# Reading a nanobody interface on an acylphosphatase

The binder covers a patch of an acylphosphatase from the Parcubacteria group where a helix lies beside a β-strand. Hydrophobic side chains sit between charged and polar ones here, and the strand offers backbone groups for hydrogen bonding. The binder is a 114-residue nanobody (VHH).

Target sequence: MKTRLECVISGKVQGVFFRDFIQERAFELGLTGLVSNRHDGTVSFIAEGEKPQLEKLLVAAQAGPARAEVTNIDMQWLEPIGEFFTFSVVAGRE

Starting nanobody: QVQLVESGGGLVQAEGSLRLSCLVSGDVLFFANAGWYRQAPGKQREFVARINIVGNTKYADSVRGRFTISKDNSKKTLYLQMGSLQPEDTAVYYCRLERYPDYWGQGTQVTVSS

Both the structures and the changes in binding are computational predictions, not measurements. Residues are numbered sequentially along each chain, without an antibody numbering scheme.

The target's helix contributes Lys51, Glu55, Leu58, Val59 and Gln62, while its strand and the following loop span Thr71 to Glu79. The nanobody meets them with CDR1 (Phe30, Phe31, Asn33), CDR2 (Asn52, Ile53, Val54, Asn56) and CDR3 (Arg99, Tyr100). Each candidate carries one nanobody mutation and is compared with the running best, initially the starting design.

## 1. Asn52Ser

Problem: What does Asn52Ser do in CDR2?

Solution: Predicted binding is far weaker. Asn52 hydrogen-bonds to target Asn72 and to the backbone of target Ile73, whereas the serine candidate cannot be placed reliably. A short hydroxyl side chain probably cannot reproduce both of the amide's bonds.

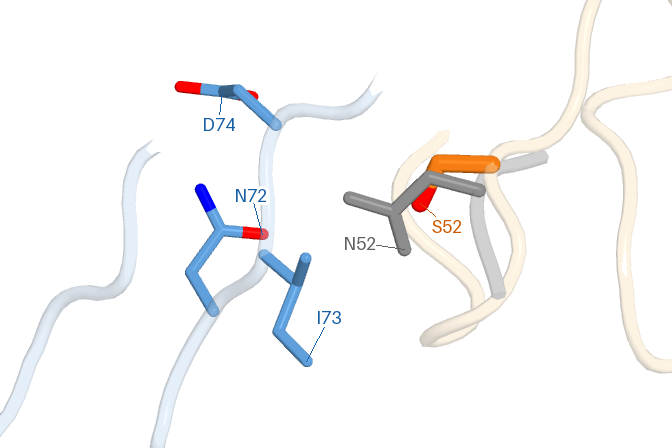
Asn52Ser near target Asn72, Ile73 and Asp74, with the old side chain gray, the new one orange and target residues blue. Here and below, any dashes link polar atoms that lie close in one sampled model; the text goes by what most predictions agree on, which may be fewer bonds.

## 2. Val54Gly

Problem: How does Val54Gly, also in CDR2, fare?

Solution: The calculation strongly disfavors it. Val54 rests against target Asn72 and Ile73, and with glycine no dependable complex emerges. Removing the side chain plausibly costs that packing and loosens the loop.

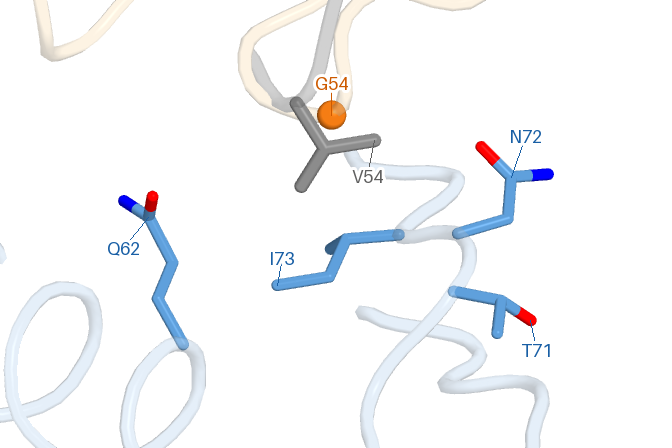
Val54Gly overlaid on the earlier design's pose, near target Gln62, Thr71, Asn72 and Ile73.

## 3. Phe30Leu

Problem: What follows from Phe30Leu in CDR1?

Solution: It is predicted to be beneficial. Phe30 lies against target Gln62, which leucine only grazes. Less contact does not itself explain a gain, though a smaller side chain may be easier to accommodate beside this polar residue. Phe30Leu joins the running best.

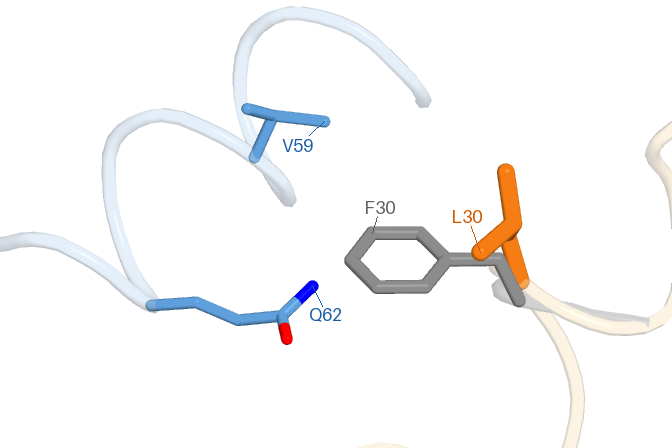
Phe30Leu beside target Val59 and Gln62.

## 4. Val54Leu

Problem: What does the extra carbon of Val54Leu do?

Solution: The mutation is predicted to be neutral. Leucine keeps valine's contacts with target Asn72 and Ile73 and also reaches target Gln62, but nanobody Ile53 loses touch with target Ile73. Gain and loss may cancel, and Val54 stays.

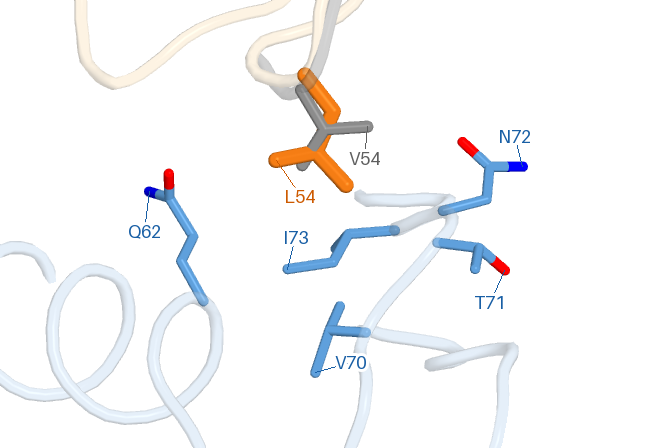
Val54Leu among target Gln62, Val70, Thr71, Asn72 and Ile73.

## 5. Ile53Leu

Problem: How does Ile53Leu, a swap of isomers in CDR2, compare?

Solution: Predicted binding is weaker. Ile53 bridges the target's helix (Leu58, Gln62) and strand (Ile73, Met75), while leucine retains only Leu58 and Met75. Both side chains are hydrophobic and equal in size, so the position of the branch appears to matter.

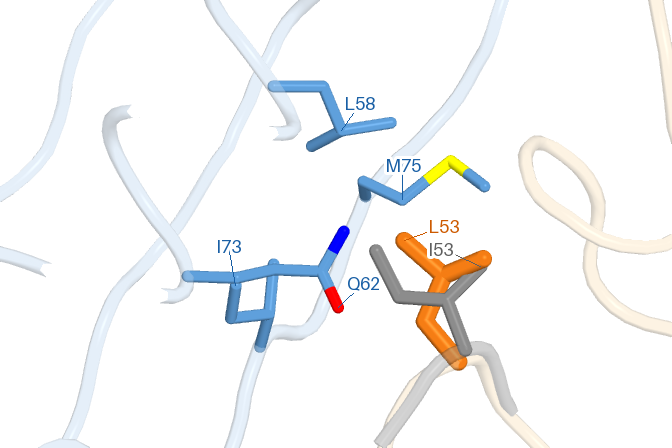
Ile53Leu with target Leu58, Gln62, Ile73 and Met75.

## 6. Asn52Tyr

Problem: What happens with Asn52Tyr?

Solution: It is predicted to be highly deleterious. The complex becomes too uncertain to assign contacts. Tyrosine can hydrogen-bond, but its ring probably carries the hydroxyl too far out to replace asparagine's bonds to target Asn72 and Ile73.

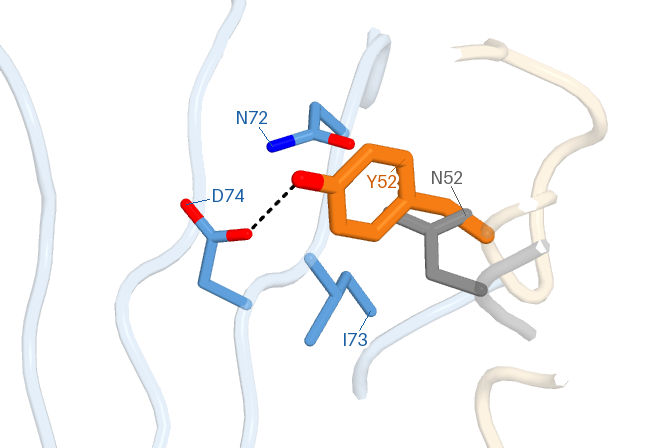
Asn52Tyr near target Asn72, Ile73 and Asp74.

## 7. Tyr100Phe

Problem: What is the effect of Tyr100Phe in CDR3?

Solution: Predicted binding is essentially unchanged. Phenylalanine preserves the backbone hydrogen bond to target Lys51 and the packing against target Trp77, Leu78 and Glu79. It drops the hydrogen bond that tyrosine makes to Glu79 in the running best, suggesting that the hydroxyl adds little. Tyr100 is retained.

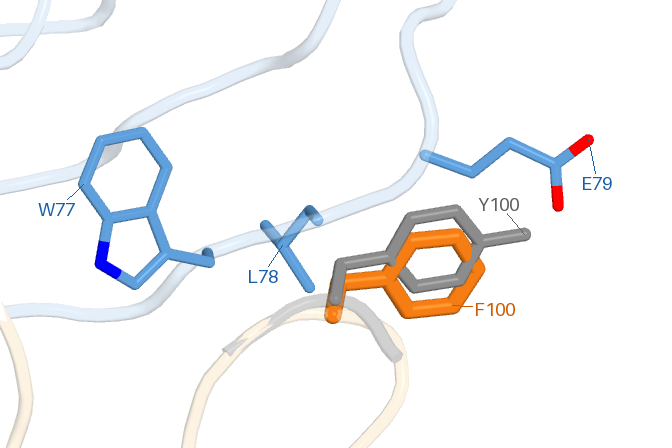
Tyr100Phe against target Trp77, Leu78 and Glu79.

## 8. Arg99Trp

Problem: How does the calculation judge Arg99Trp in CDR3?

Solution: It is neither favored nor disfavored. Arg99 leans on target Lys51 and Trp77 and forms a salt bridge with target Glu55, but its positive charge lies close to that of Lys51. Tryptophan keeps the packing while removing both attraction and repulsion, which may offset each other. Arg99 remains.

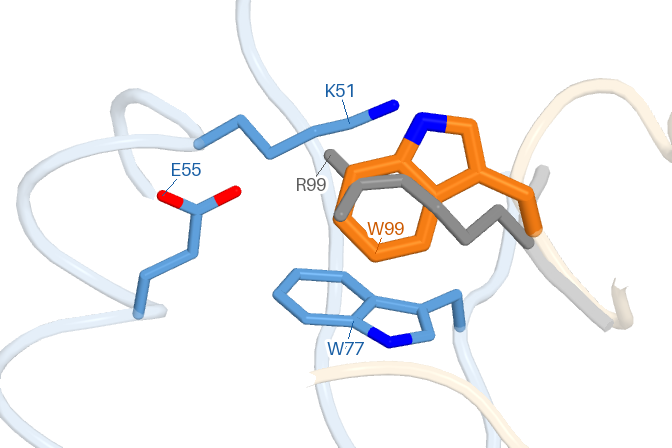
Arg99Trp with target Lys51, Glu55 and Trp77.

## 9. Asn33Trp

Problem: What does Asn33Trp do in CDR1?

Solution: Predicted binding weakens sharply. Asn33 hydrogen-bonds to the backbone of target Met75, and the tryptophan candidate has no trustworthy placement. A bulky indole is unlikely to mimic a small amide against the strand.

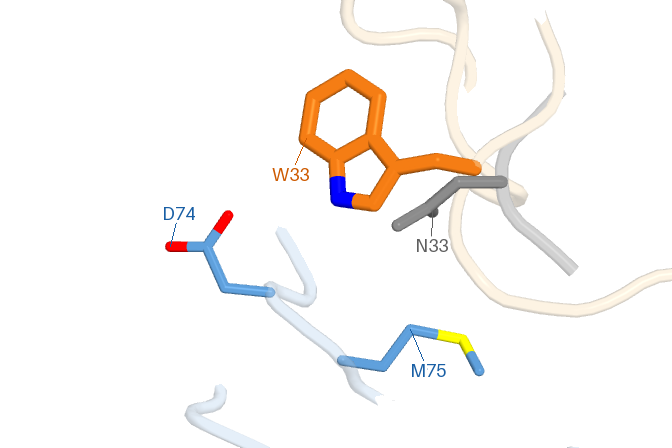
Asn33Trp overlaid on the earlier design's pose, near target Asp74 and Met75.

## 10. Asn52Lys

Problem: What comes of introducing a charge with Asn52Lys?

Solution: The calculation disfavors it. Lysine still hydrogen-bonds to target Asn72 and adds a salt bridge with target Asp74, but gives up the bond to the target's Ile73 backbone.

Its nanobody neighbors change too. Val54 gains contacts with target Gln62 and Thr71, plus a backbone-to-backbone hydrogen bond with target Ile73. However, Asn33 loses its bond to target Met75, Asn56 its bond to target Asn72, and Ile53 its contact with target Ile73. The new interactions apparently do not repay the disrupted network.

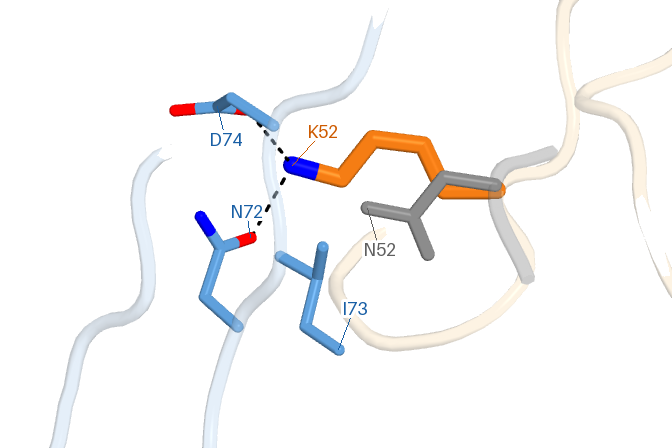
Asn52Lys near target Asn72, Ile73 and Asp74.

## 11. Asn33Leu

Problem: How does Asn33Leu fare?

Solution: It is predicted to be strongly deleterious, and the binding arrangement is unresolved. Leucine is close to asparagine in size, but its side chain cannot hydrogen-bond to the target's Met75 backbone. Together with the tryptophan result, this suggests that the amide itself matters.

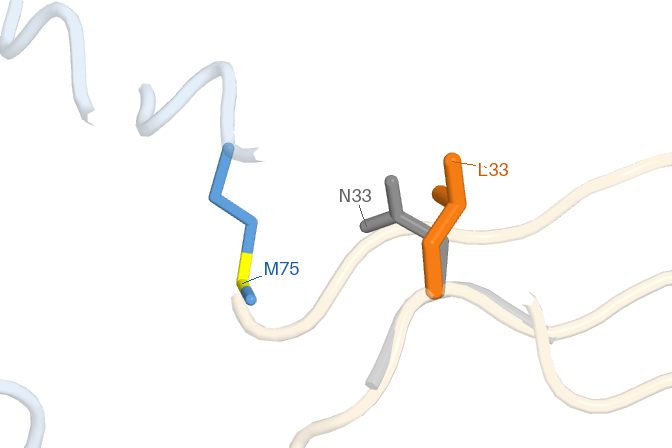
Asn33Leu overlaid on the earlier design's pose, beside target Met75.

## 12. Val54Ala

Problem: What is the outcome of Val54Ala?

Solution: Predicted binding is much weaker. Alanine still touches target Asn72 but no longer reaches target Ile73. Nanobody Phe31 also loses the contact it makes with target Leu58 in the running best. Since glycine fares badly and leucine is tolerated, this position seems to need at least valine's bulk.

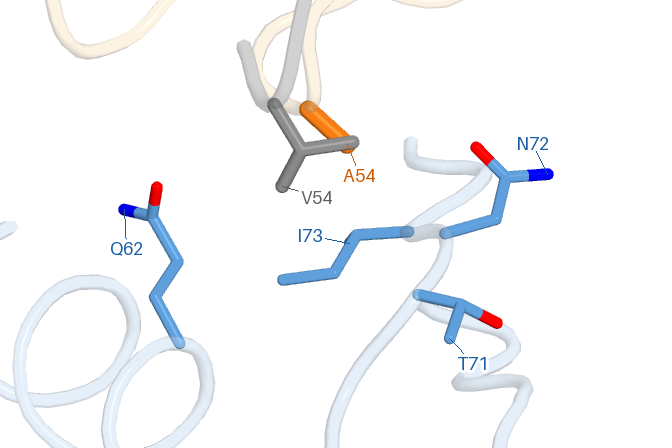
Val54Ala near target Gln62, Thr71, Asn72 and Ile73.

## 13. Asn52Arg

Problem: What does Asn52Arg bring?

Solution: The calculation strongly disfavors it and finds no reliable complex. Arginine shares lysine's charge, but its broad guanidinium group may be harder still to fit where asparagine bonds to target Asn72 and Ile73.

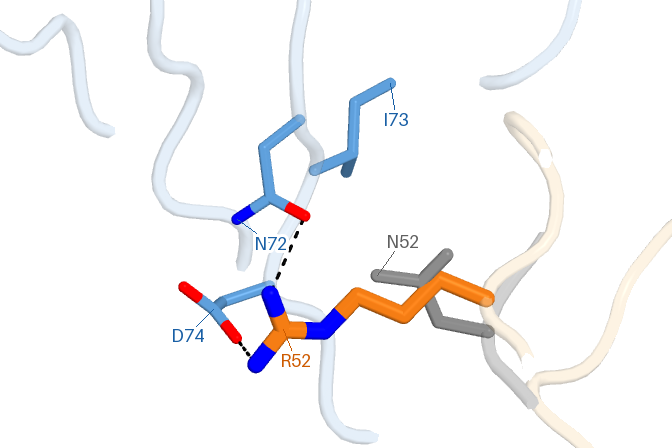
Asn52Arg near target Asn72, Ile73 and Asp74.

## 14. Tyr100Pro

Problem: How does CDR3 respond to Tyr100Pro?

Solution: Predicted binding falls steeply. The backbone hydrogen bond to target Lys51 and the contact with target Trp77 survive, but the interactions with target Leu78 and Glu79 vanish. Nanobody Phe31 also loses target Leu58. Because phenylalanine is tolerated, the missing aromatic ring is a likely cause, perhaps alongside proline's constraint on the loop.

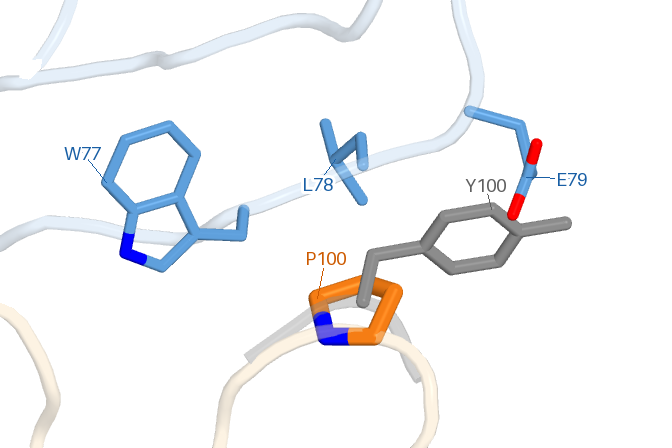
Tyr100Pro with target Trp77, Leu78 and Glu79.

## 15. Asn52Phe

Problem: What results from Asn52Phe?

Solution: It is predicted to be severely deleterious, leaving the binder's position uncertain. Phenylalanine's side chain can make neither of asparagine's hydrogen bonds to target Asn72 and Ile73. Every replacement tried here is disfavored, which points to a need for both the amide and its particular reach.

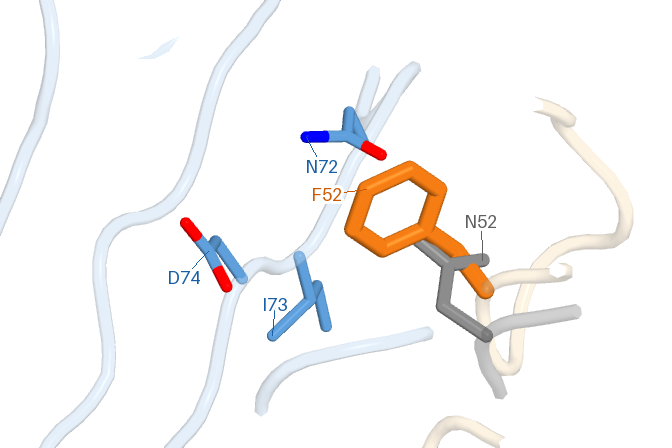
Asn52Phe near target Asn72, Ile73 and Asp74.

## 16. Ile53Arg

Problem: What happens with Ile53Arg?

Solution: Predicted binding is far weaker, and no convincing complex is obtained. Isoleucine sits among target Leu58, Gln62, Ile73 and Met75, a largely hydrophobic site. A long, charged side chain probably suits neither its chemistry nor the shape preference suggested by leucine.

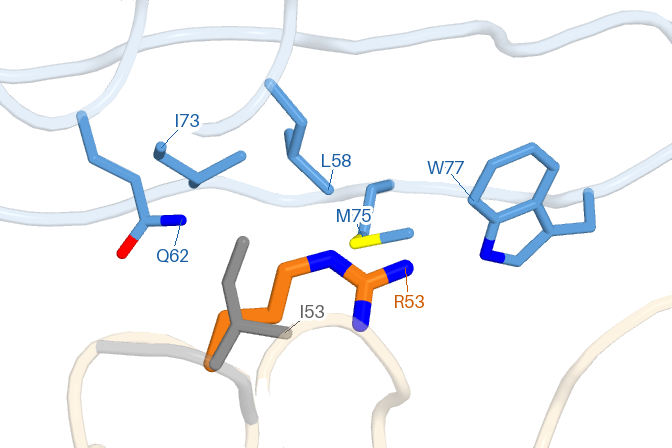
Ile53Arg overlaid on the earlier design's pose, among target Leu58, Gln62, Ile73, Met75 and Trp77.

## 17. Phe31Leu

Problem: What is the effect of Phe31Leu in CDR1?

Solution: It is disfavored by the calculation. Phe31 covers target Glu55, Leu58 and Val59, whereas leucine reaches only Glu55. The backbone hydrogen bond to target Trp77 persists, but nanobody Arg99 no longer rests on target Lys51. The ring's breadth seems necessary to cover the helix's hydrophobic face.

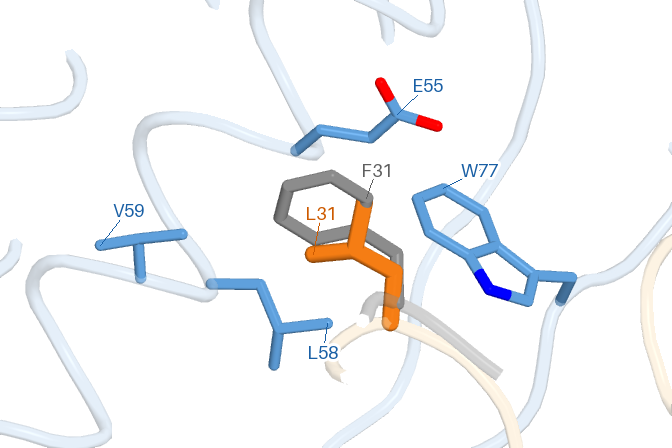
Phe31Leu with target Glu55, Leu58, Val59 and Trp77.

## 18. Arg99Tyr

Problem: How does Arg99Tyr compare with the running best?

Solution: Predicted binding is stronger. Tyrosine maintains the packing against target Lys51 and Trp77, removes the like charge near Lys51, and replaces the salt bridge to target Glu55 with a hydrogen bond. Tryptophan also removes the charge yet is neutral in effect, so keeping a polar link to Glu55 may make the difference. Arg99Tyr joins the running best.

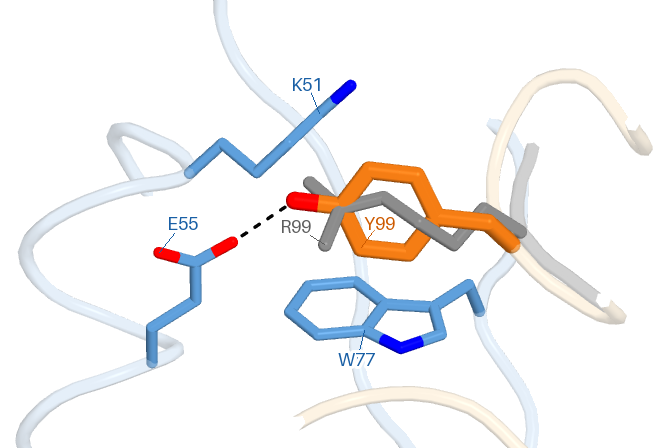
Arg99Tyr with target Lys51, Glu55 and Trp77.

## The final design

The best design overall is Phe30Leu+Arg99Tyr. Its interface is modelled with confidence, and its predicted binding is far stronger than that of the starting nanobody.

Final nanobody: QVQLVESGGGLVQAEGSLRLSCLVSGDVLLFANAGWYRQAPGKQREFVARINIVGNTKYADSVRGRFTISKDNSKKTLYLQMGSLQPEDTAVYYCRLEYYPDYWGQGTQVTVSS

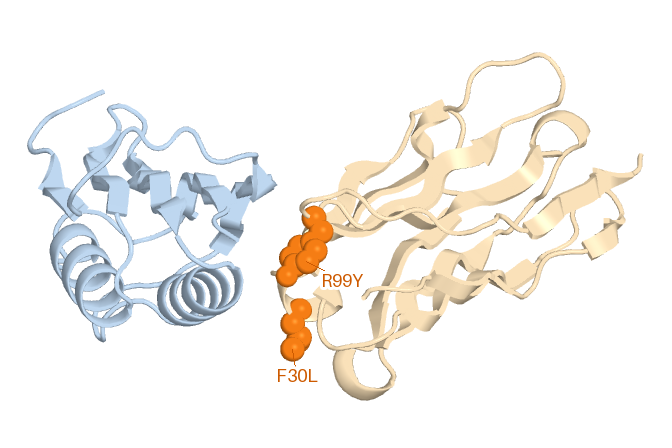
The final complex, with the target pale blue, the binder pale orange and the side chains changed by Phe30Leu+Arg99Tyr as orange spheres.

## What this target wants from a binder

Along the target's strand, the predictions favor small amides. Nanobody Asn33 bonds to the backbone of target Met75, and nanobody Asn52 to target Asn72 and the Ile73 backbone. Nanobody Asn56 extends this network to target Thr71 and Asn72, although it is never mutated here.

On the hydrophobic surface, they favor isoleucine at binder position 53 between helix and strand, valine or leucine at 54, and phenylalanine at 31 over target Leu58. At binder position 30, beside target Gln62, leucine is preferred to phenylalanine.

Around target Trp77, they favor aromatic rings: tyrosine or phenylalanine at binder position 100, and tyrosine at 99, where it can bond to target Glu55 without bringing a positive charge near target Lys51.

The predictions argue against replacing the asparagines at 33 and 52, changing the branching or adding charge at 53, shrinking 31 or 54, and putting proline at 100.